Interviewer: The target is L-rhamnose mutarotase from unclassified Flavobacteriaceae: MNEVAFKMYLKPNSIEEYKKRHDKIWPELKALLKESQIASYNIYYDPETNCLFAFQFTKGKGSQSLGENTIVKKWWRYMSDLMETNPDSSPREGNLTKVFSL

The starting nanobody, numbered sequentially along its chain, is: QVQLQESGGGLVQPGGSLRLSCAASGSISSIITVGWYRQAPGKQRELVAAILDGDIKVYADSVKGRFTISRDNAKNTVYLQMNSLKPEDTAVYYCTAMGDDEFPTYWGQGTQVTVSS

Structure prediction before any mutation:
């Protein structure tokens, strides 16, 4: 299993709607994530920085490698009004460095 | 404009098998994702199976190992093979299709599947 960690950047006042949309995640997207060797996927919100922190354990390259799939492109575009994005509507990502492992 | 026509529904006993077909016609060259949803009376519509980009097949947990989705691109037809049917599989089954961001999602009219003694 590989550990994947990254951060993402919300626009102001977007966390409530972000959570609502993920509570109603599209069934095809949920199924794709389950079929893509992602064993766990958790996203945490930090209100002090307005950032999201994503953590995955995966046998593959993680969720952000799925950008060629139409349902992922549609999801990114759907979520782009809440987040800072790249030109292709994918979320802007910040790197996280692992500094300890037990 | 894409038209979807389901067939193959009916009454079947528990443990039986049924094969649903969905023929697509119209502007079908832009279809990328095809799938099946179902809705039981009084329940929310749920994904059953889909074929995504790159021939990635996905299934609801409740049907995994029993149902198989496939397609024949030469016939523009999507199939759902349903084996080991249970009463809880009773629902209207809908074929779906969608393309890229500019291609709206299409739905068939639905076909009834009833699993009953």
């Amino acid at each position: 299993m590989n550990e994947v960690a990254f951060k993402m950047y919300l626009k102001p006042n977007s966390i409530e709607e972000y959570k609502k949309r993920h509570d109603k995640i599209w069934p095809e997207l949920k199924a794709l994530l389950k079929e893509s060797q992602i064993a766990s996927y958790n996203i945490y919100y930090d209100p002090e920085t307005n950032c999201l922190f994503a953590f995955q354990f995966t046998k593959g390259k993680g969720s952000q490698s799925l950008g060629e799939n139409t349902i992922v492109k549609k999801w990114w575009r759907y979520m782009s009004d809440l987040m800072e994005t790249n030109p292709d509507s994918s979320p802007r990502e910040g790197n996280l460095t692992k500094v300890f492992s037990l | 404009q894409v038209q979807l026509q389901e067939s193959g529904g009916g009454l079947v006993q528990p443990g039986g098998s049924l094969r649903l077909s969905c023929a697509a016609s119209g502007s079908i060259s832009s279809i990328i994702t095809v799938g099946w949803y179902r809705q039981a009376p009084g329940k929310q519509r749920e994904l059953v199976a889909a074929i995504l980009d790159g021939d990635i097949k996905v299934y609801a947990d409740s049907v995994k190992g029993r149902f198989t989705i496939s397609r024949d691109n030469a016939k523009n037809t999507v199939y759902l093979q349903m084996n080991s049917l249970k009463p809880e599989d009773t629902a209207v089954y809908y074929c779906t299709a969608m393309g890229d961001d500019e291609f709206p999602t299409y739905w068939g009219q639905g076909t009834q599947v009833t699993v009953s003694s």

Designer: The structures and binding effects described here, however plausible, are predictions and not measurements.

Interviewer: What does D53L, in the binder's CDR2, do?

Designer: It comes out far behind the starting design in the prediction. D53 rests against the target's N69 and T70 and hydrogen bonds to both the side chain and backbone of T70. Leucine's side chain cannot make those bonds, which may be why the variant has no reliable placement on the target.

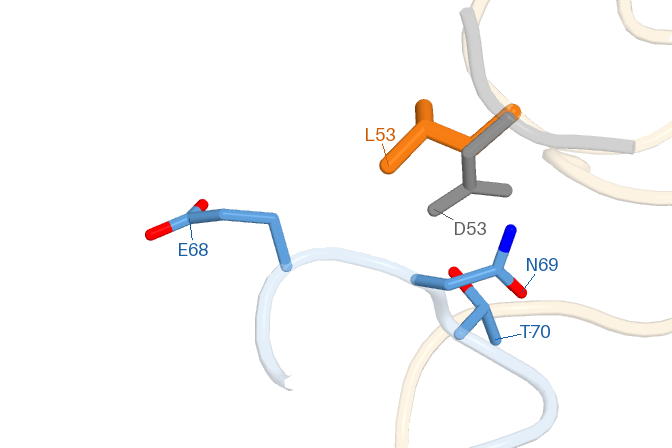
D53L, with the old side chain in gray, the new one in orange, and target residues E68, N69 and T70 in blue. Here and below, any dashes link polar atoms that lie close in one sampled model; the text follows the consensus of the predictions, so the two can differ.

Interviewer: And D101A, in CDR3?

Designer: Computed binding is about unchanged, so the starting design remains the running best. Alanine keeps the aspartate's contact with target R77 and also meets K74, while the binder's M98 loses touch with that lysine. The negative charge at 101 seems dispensable.

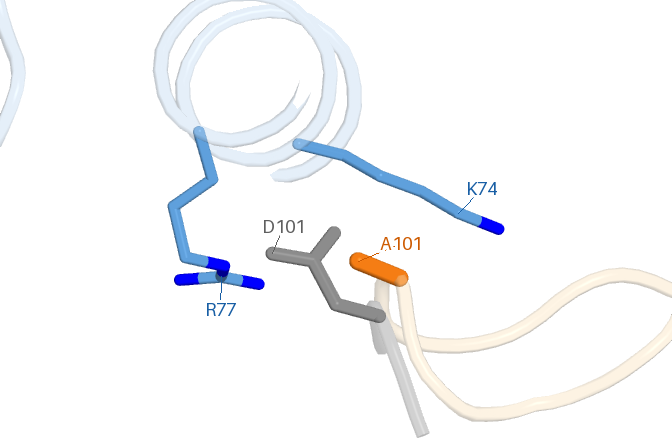
D101A beside target K74 and R77, with the old binder laid onto the new pose.

Interviewer: What about L52Y in CDR2 together with D101V?

Designer: The calculation strongly disfavors the pair. L52 ordinarily sits against target L32, and D101 against R77, but this variant cannot be positioned with confidence. Tyrosine may be too bulky for the leucine's place, though the effects of the two swaps cannot be separated.

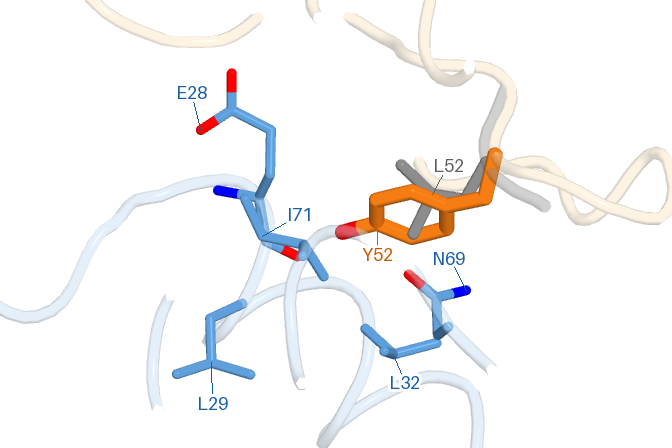
L52Y laid onto the earlier design's pose, among target E28, L29, L32, N69 and I71.

Interviewer: How do G99D and D100T fare in CDR3?

Designer: They come out level with the running best in the prediction and are not kept. G99 only grazes target T70 and K74, while D100 has a backbone hydrogen bond to K74. In the variant, D99 makes that bond and T100 makes one to R77. Backbone bonds need no particular side chain, which may explain the tolerance.

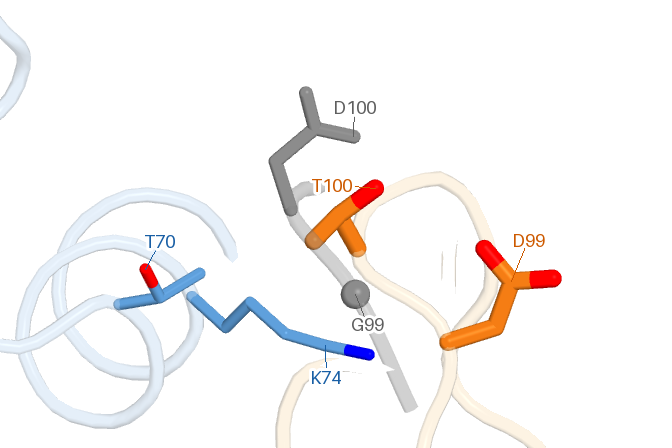
G99D and D100T with target T70 and K74.

Interviewer: Suppose D53K is combined with M98E in CDR3?

Designer: That is predicted to destabilize the complex severely, and no dependable binding arrangement emerges. It removes both the aspartate that bonds to target T70 and the methionine lying against I71 and K74. Reversing one charge and putting another at a largely nonpolar contact could each be costly.

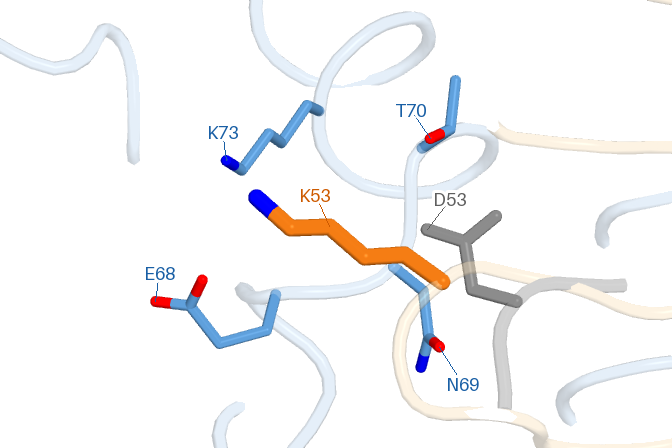
D53K with target E68, N69, T70 and K73.

Interviewer: What happens with T33V, in CDR1?

Designer: Computed binding goes up, and this becomes the running best. Threonine has no lasting contact with the target, whereas valine reaches I71, and the binder's neighboring I32 gains a contact with K74. Valine has nearly the same shape, with a methyl replacing the hydroxyl, so it probably suits the hydrophobic I71 better.

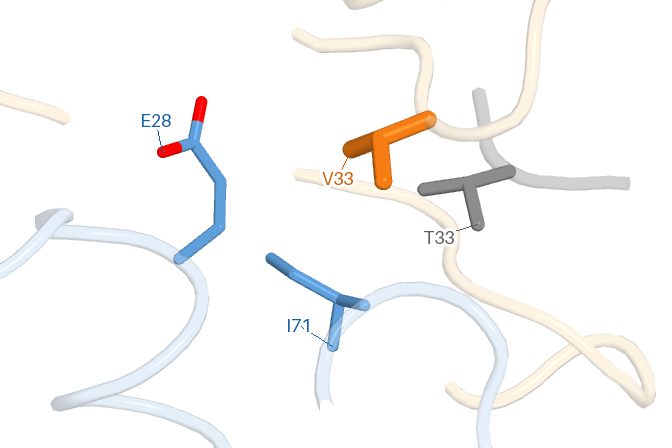
T33V with target E28 and I71.

Interviewer: With V33 in place, what does G99E do?

Designer: It falls behind in the prediction and is dropped. Position 99 has a backbone hydrogen bond to target K74 with either residue, but the binder's V33 loses its contact with I71. The cost may therefore be indirect, with a change in one loop disturbing the fit of another.

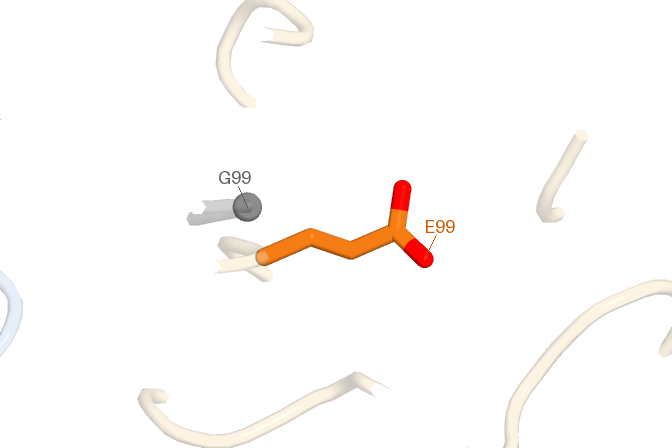
G99E, with the old binder laid onto the new pose and no target residue near enough to draw.

Interviewer: And L52S, back in CDR2?

Designer: Computed binding goes down sharply. In the running best, L52 nestles against target L32 and I71, and with serine the binder's placement becomes uncertain. A small polar side chain presumably cannot cover that hydrophobic patch as leucine does.

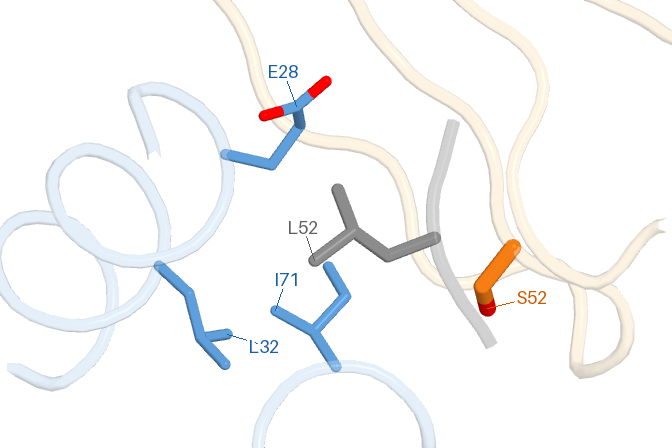
L52S with target E28, L32 and I71.

Interviewer: What comes of D100F, in CDR3?

Designer: It is predicted to stabilize the complex, and it joins V33 in the running best. Phenylalanine keeps the aspartate's backbone hydrogen bond to target K74 and also lies against K73, K74 and R77. Lysine and arginine have long hydrocarbon stems beneath their charged tips, which likely make a good surface for the ring. Nearby, the binder's E102 gains a backbone bond to K74, and its F103 meets W26.

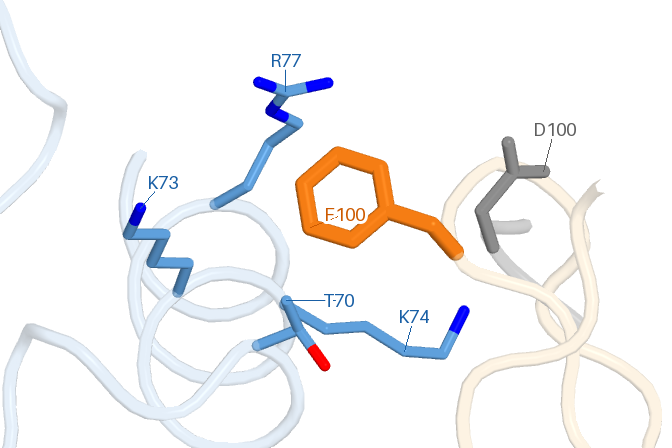
D100F with target T70, K73, K74 and R77.

Interviewer: How does G99N do on that background?

Designer: The calculation shows no real preference, so glycine stays. The backbone bond to target K74 persists, and the binder's M98 picks up a contact with W26 without apparent benefit.

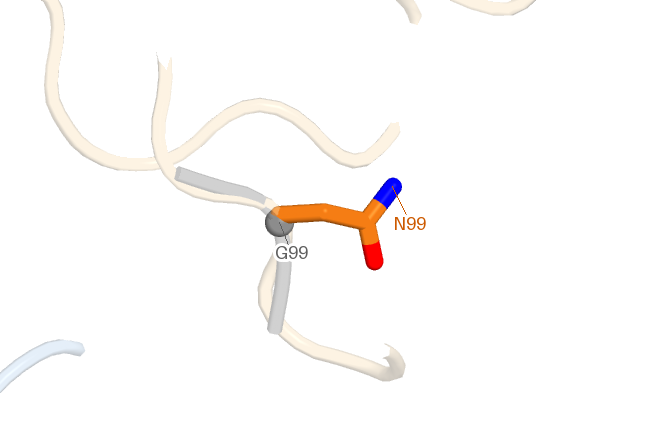
G99N, with no target residue close enough to be shown.

Interviewer: What about D101N and T105N, both in CDR3?

Designer: Together they come out ahead in the prediction, and both are carried forward. In the design they replace, D101 forms a salt bridge with target R77, where N101 makes a neutral hydrogen bond. T105 has no consistent contact, and N105 only brushes target E28 and K74. These contacts do not clearly explain the gain, and neither swap can be credited alone.

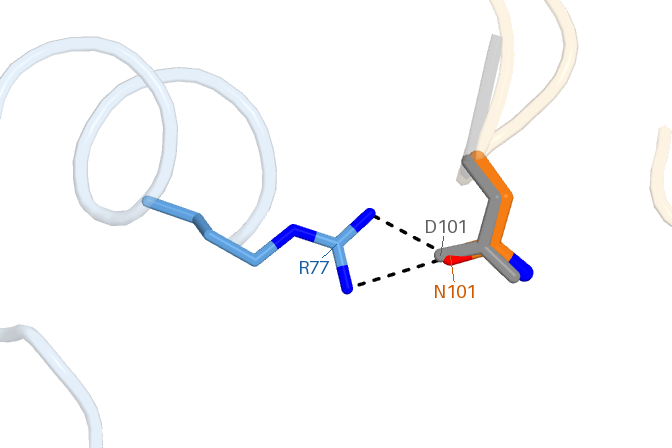
D101N with target R77.

Interviewer: And D53I in CDR2 with F100Q in CDR3?

Designer: This variant is heavily disfavored by the calculation. Isoleucine still touches target T70 but loses the aspartate's hydrogen bonds. Glutamine retains a backbone bond to R77 but gives up the ring's packing against K73, K74 and R77. The binder's V33 also parts from E28 and I71, and its N101 no longer bonds to R77. Either swap could contribute.

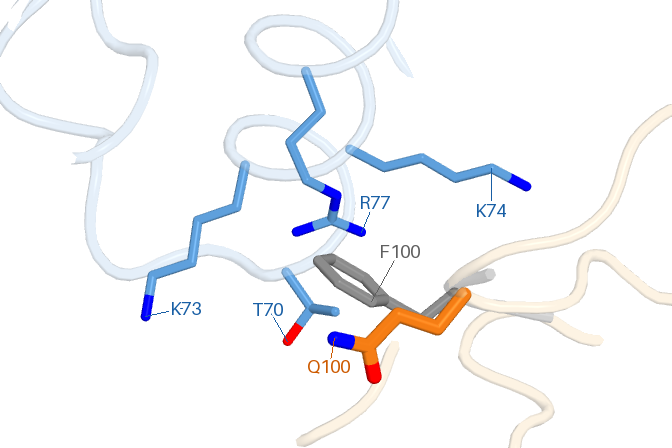
F100Q with target T70, K73, K74 and R77.

Interviewer: What if the swaps are D53A and M98A?

Designer: Computed binding drops steeply, and the model finds no trustworthy arrangement for the complex. Alanine can neither reproduce the aspartate's hydrogen bonds to target T70 nor match the methionine's reach toward I71 and K74. Since both change at once, the importance of M98 itself stays uncertain.

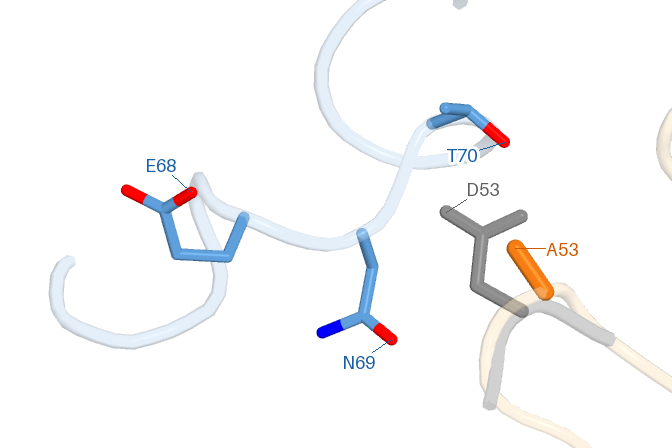
D53A laid onto the earlier design's pose, beside target E68, N69 and T70.

Interviewer: How about S29F in CDR1 with K57R in CDR2?

Designer: The prediction is essentially a tie, and neither is adopted. Neither position has a sustained contact with the target before or after, so the added ring apparently has nothing to rest against.

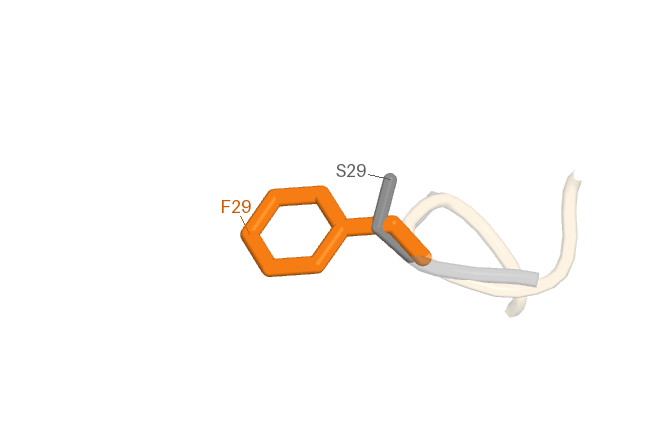
S29F, with no target residue within drawing range.

Interviewer: What does G99Q do in CDR3?

Designer: Predicted stability hardly moves, and the running best stands. The backbone bond to target K74 remains. The binder's V58 gains a contact with E35 while its F100 loses the backbone bond to R77, changes that may offset each other.

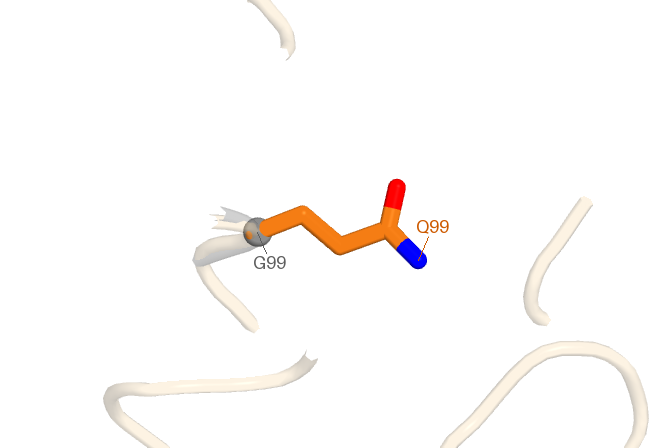
G99Q, with no target residue near enough to appear.

Interviewer: And G54N, in CDR2?

Designer: It is neither favored nor disfavored by the calculation, so G54 stays. Neither glycine nor asparagine engages the target steadily. The adjacent D53 gains a contact with target N69, which seems to add little.

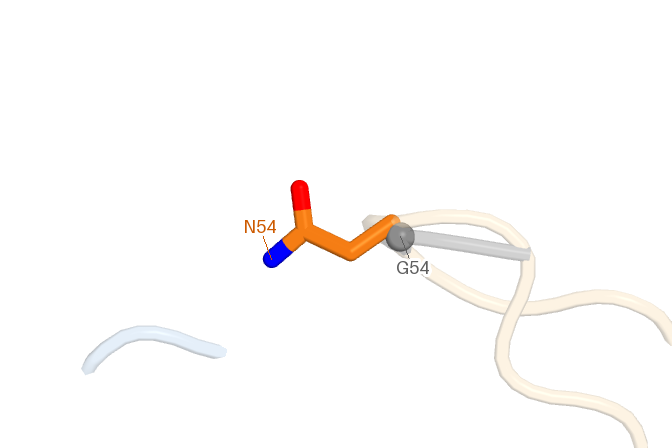
G54N, with no target residue close enough to draw.

Interviewer: What is the effect of F103M, in CDR3?

Designer: Computed binding holds about steady, and phenylalanine is retained. Its ring touches target W26, K74 and Y78, while methionine keeps only W26. That suggests a flexible hydrophobic side chain can serve here without all of the ring's contacts.

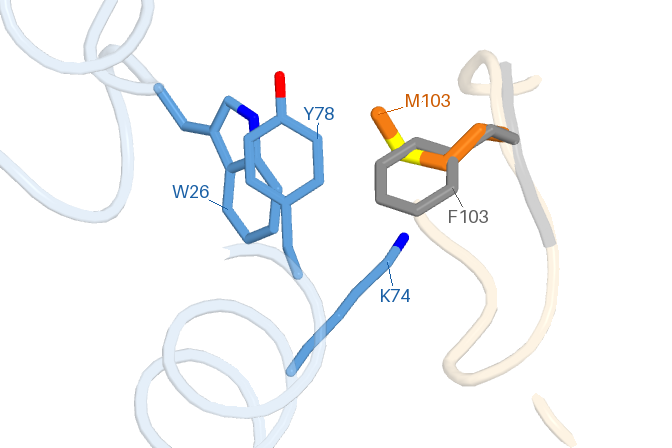
F103M with target W26, K74 and Y78.

Interviewer: What about F100N, in the same loop?

Designer: It is predicted to destabilize the complex greatly. The packing against target K73, K74 and R77 disappears along with the backbone bond to R77, and asparagine merely skims T70. The binder also loses V33's contact with E28, E102's backbone bond to K74 and F103's contact with W26. As a single swap, it suggests that the ring both supplies contact and helps seat the surrounding loop.

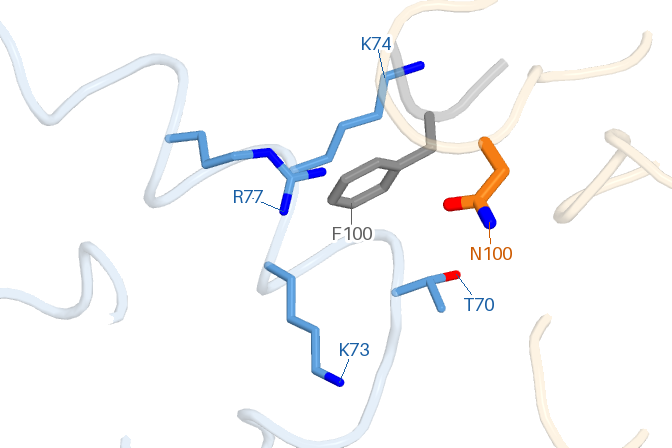
F100N with target T70, K73, K74 and R77.

Interviewer: And N101H, one position along?

Designer: It comes out about even in the prediction and is not kept. Histidine loses the asparagine's hydrogen bond to target R77 and finds no regular partner, and the binder's F100 loses its backbone bond to R77 too. Those bonds therefore appear to matter little.

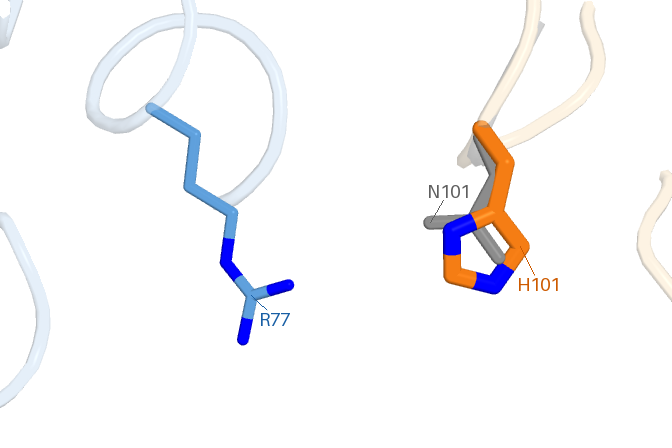
N101H with target R77.

Interviewer: Which design is the best overall?

Designer: The one carrying T33V, D100F, D101N and T105N, which comes out far ahead of the start in the prediction and has a confidently modelled interface: QVQLQESGGGLVQPGGSLRLSCAASGSISSIIVVGWYRQAPGKQRELVAAILDGDIKVYADSVKGRFTISRDNAKNTVYLQMNSLKPEDTAVYYCTAMGFNEFPNYWGQGTQVTVSS

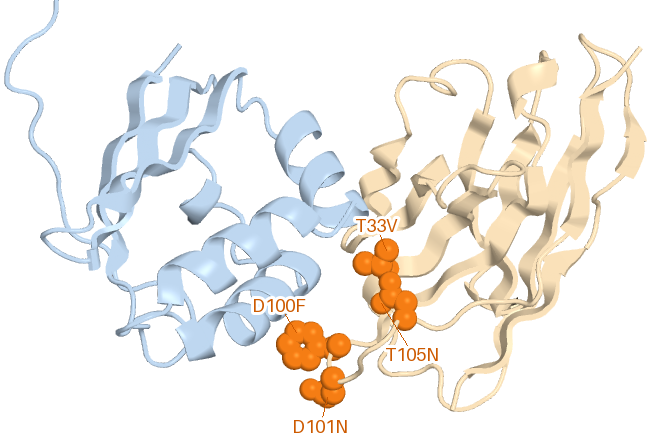
The whole final complex, with the target in pale blue, the binder in pale orange and the side chains that differ from the start as orange spheres.

Interviewer: So what does this target want from a binder?

Designer: The predictions favor hydrophobic cover over a mostly helical site, with a polar anchor at target T70. On the binder, that means valine at 33 against I71, leucine at 52 against L32, and phenylalanine at 100 across K73, K74 and R77. Although that last patch is positively charged, the ring is favored over aspartate. At 53, they favor aspartate hydrogen bonding to T70. Every variant replacing it falls far behind, though only leucine appears as a lone swap.

Around that core, the binder's M98 meets I71 and K74, and either phenylalanine or methionine at 103 covers W26. The framework contributes Y37 and L47 against target P27 and E28, and K64 in a salt bridge with E35, but no swap tests their importance. Binder position 101 accepts several side chains, and the swaps at 29, 54 and 57 make little computed difference.

The predictions argue against serine at 52, a polar amide in place of the ring at 100, and side chains that give up the hydrogen bonds at 53. Tyrosine at 52 and replacements for M98 are suspect, but appear only in paired swaps. At 99, where the contact runs through the backbone, no replacement improves on glycine, and glutamate is disfavored.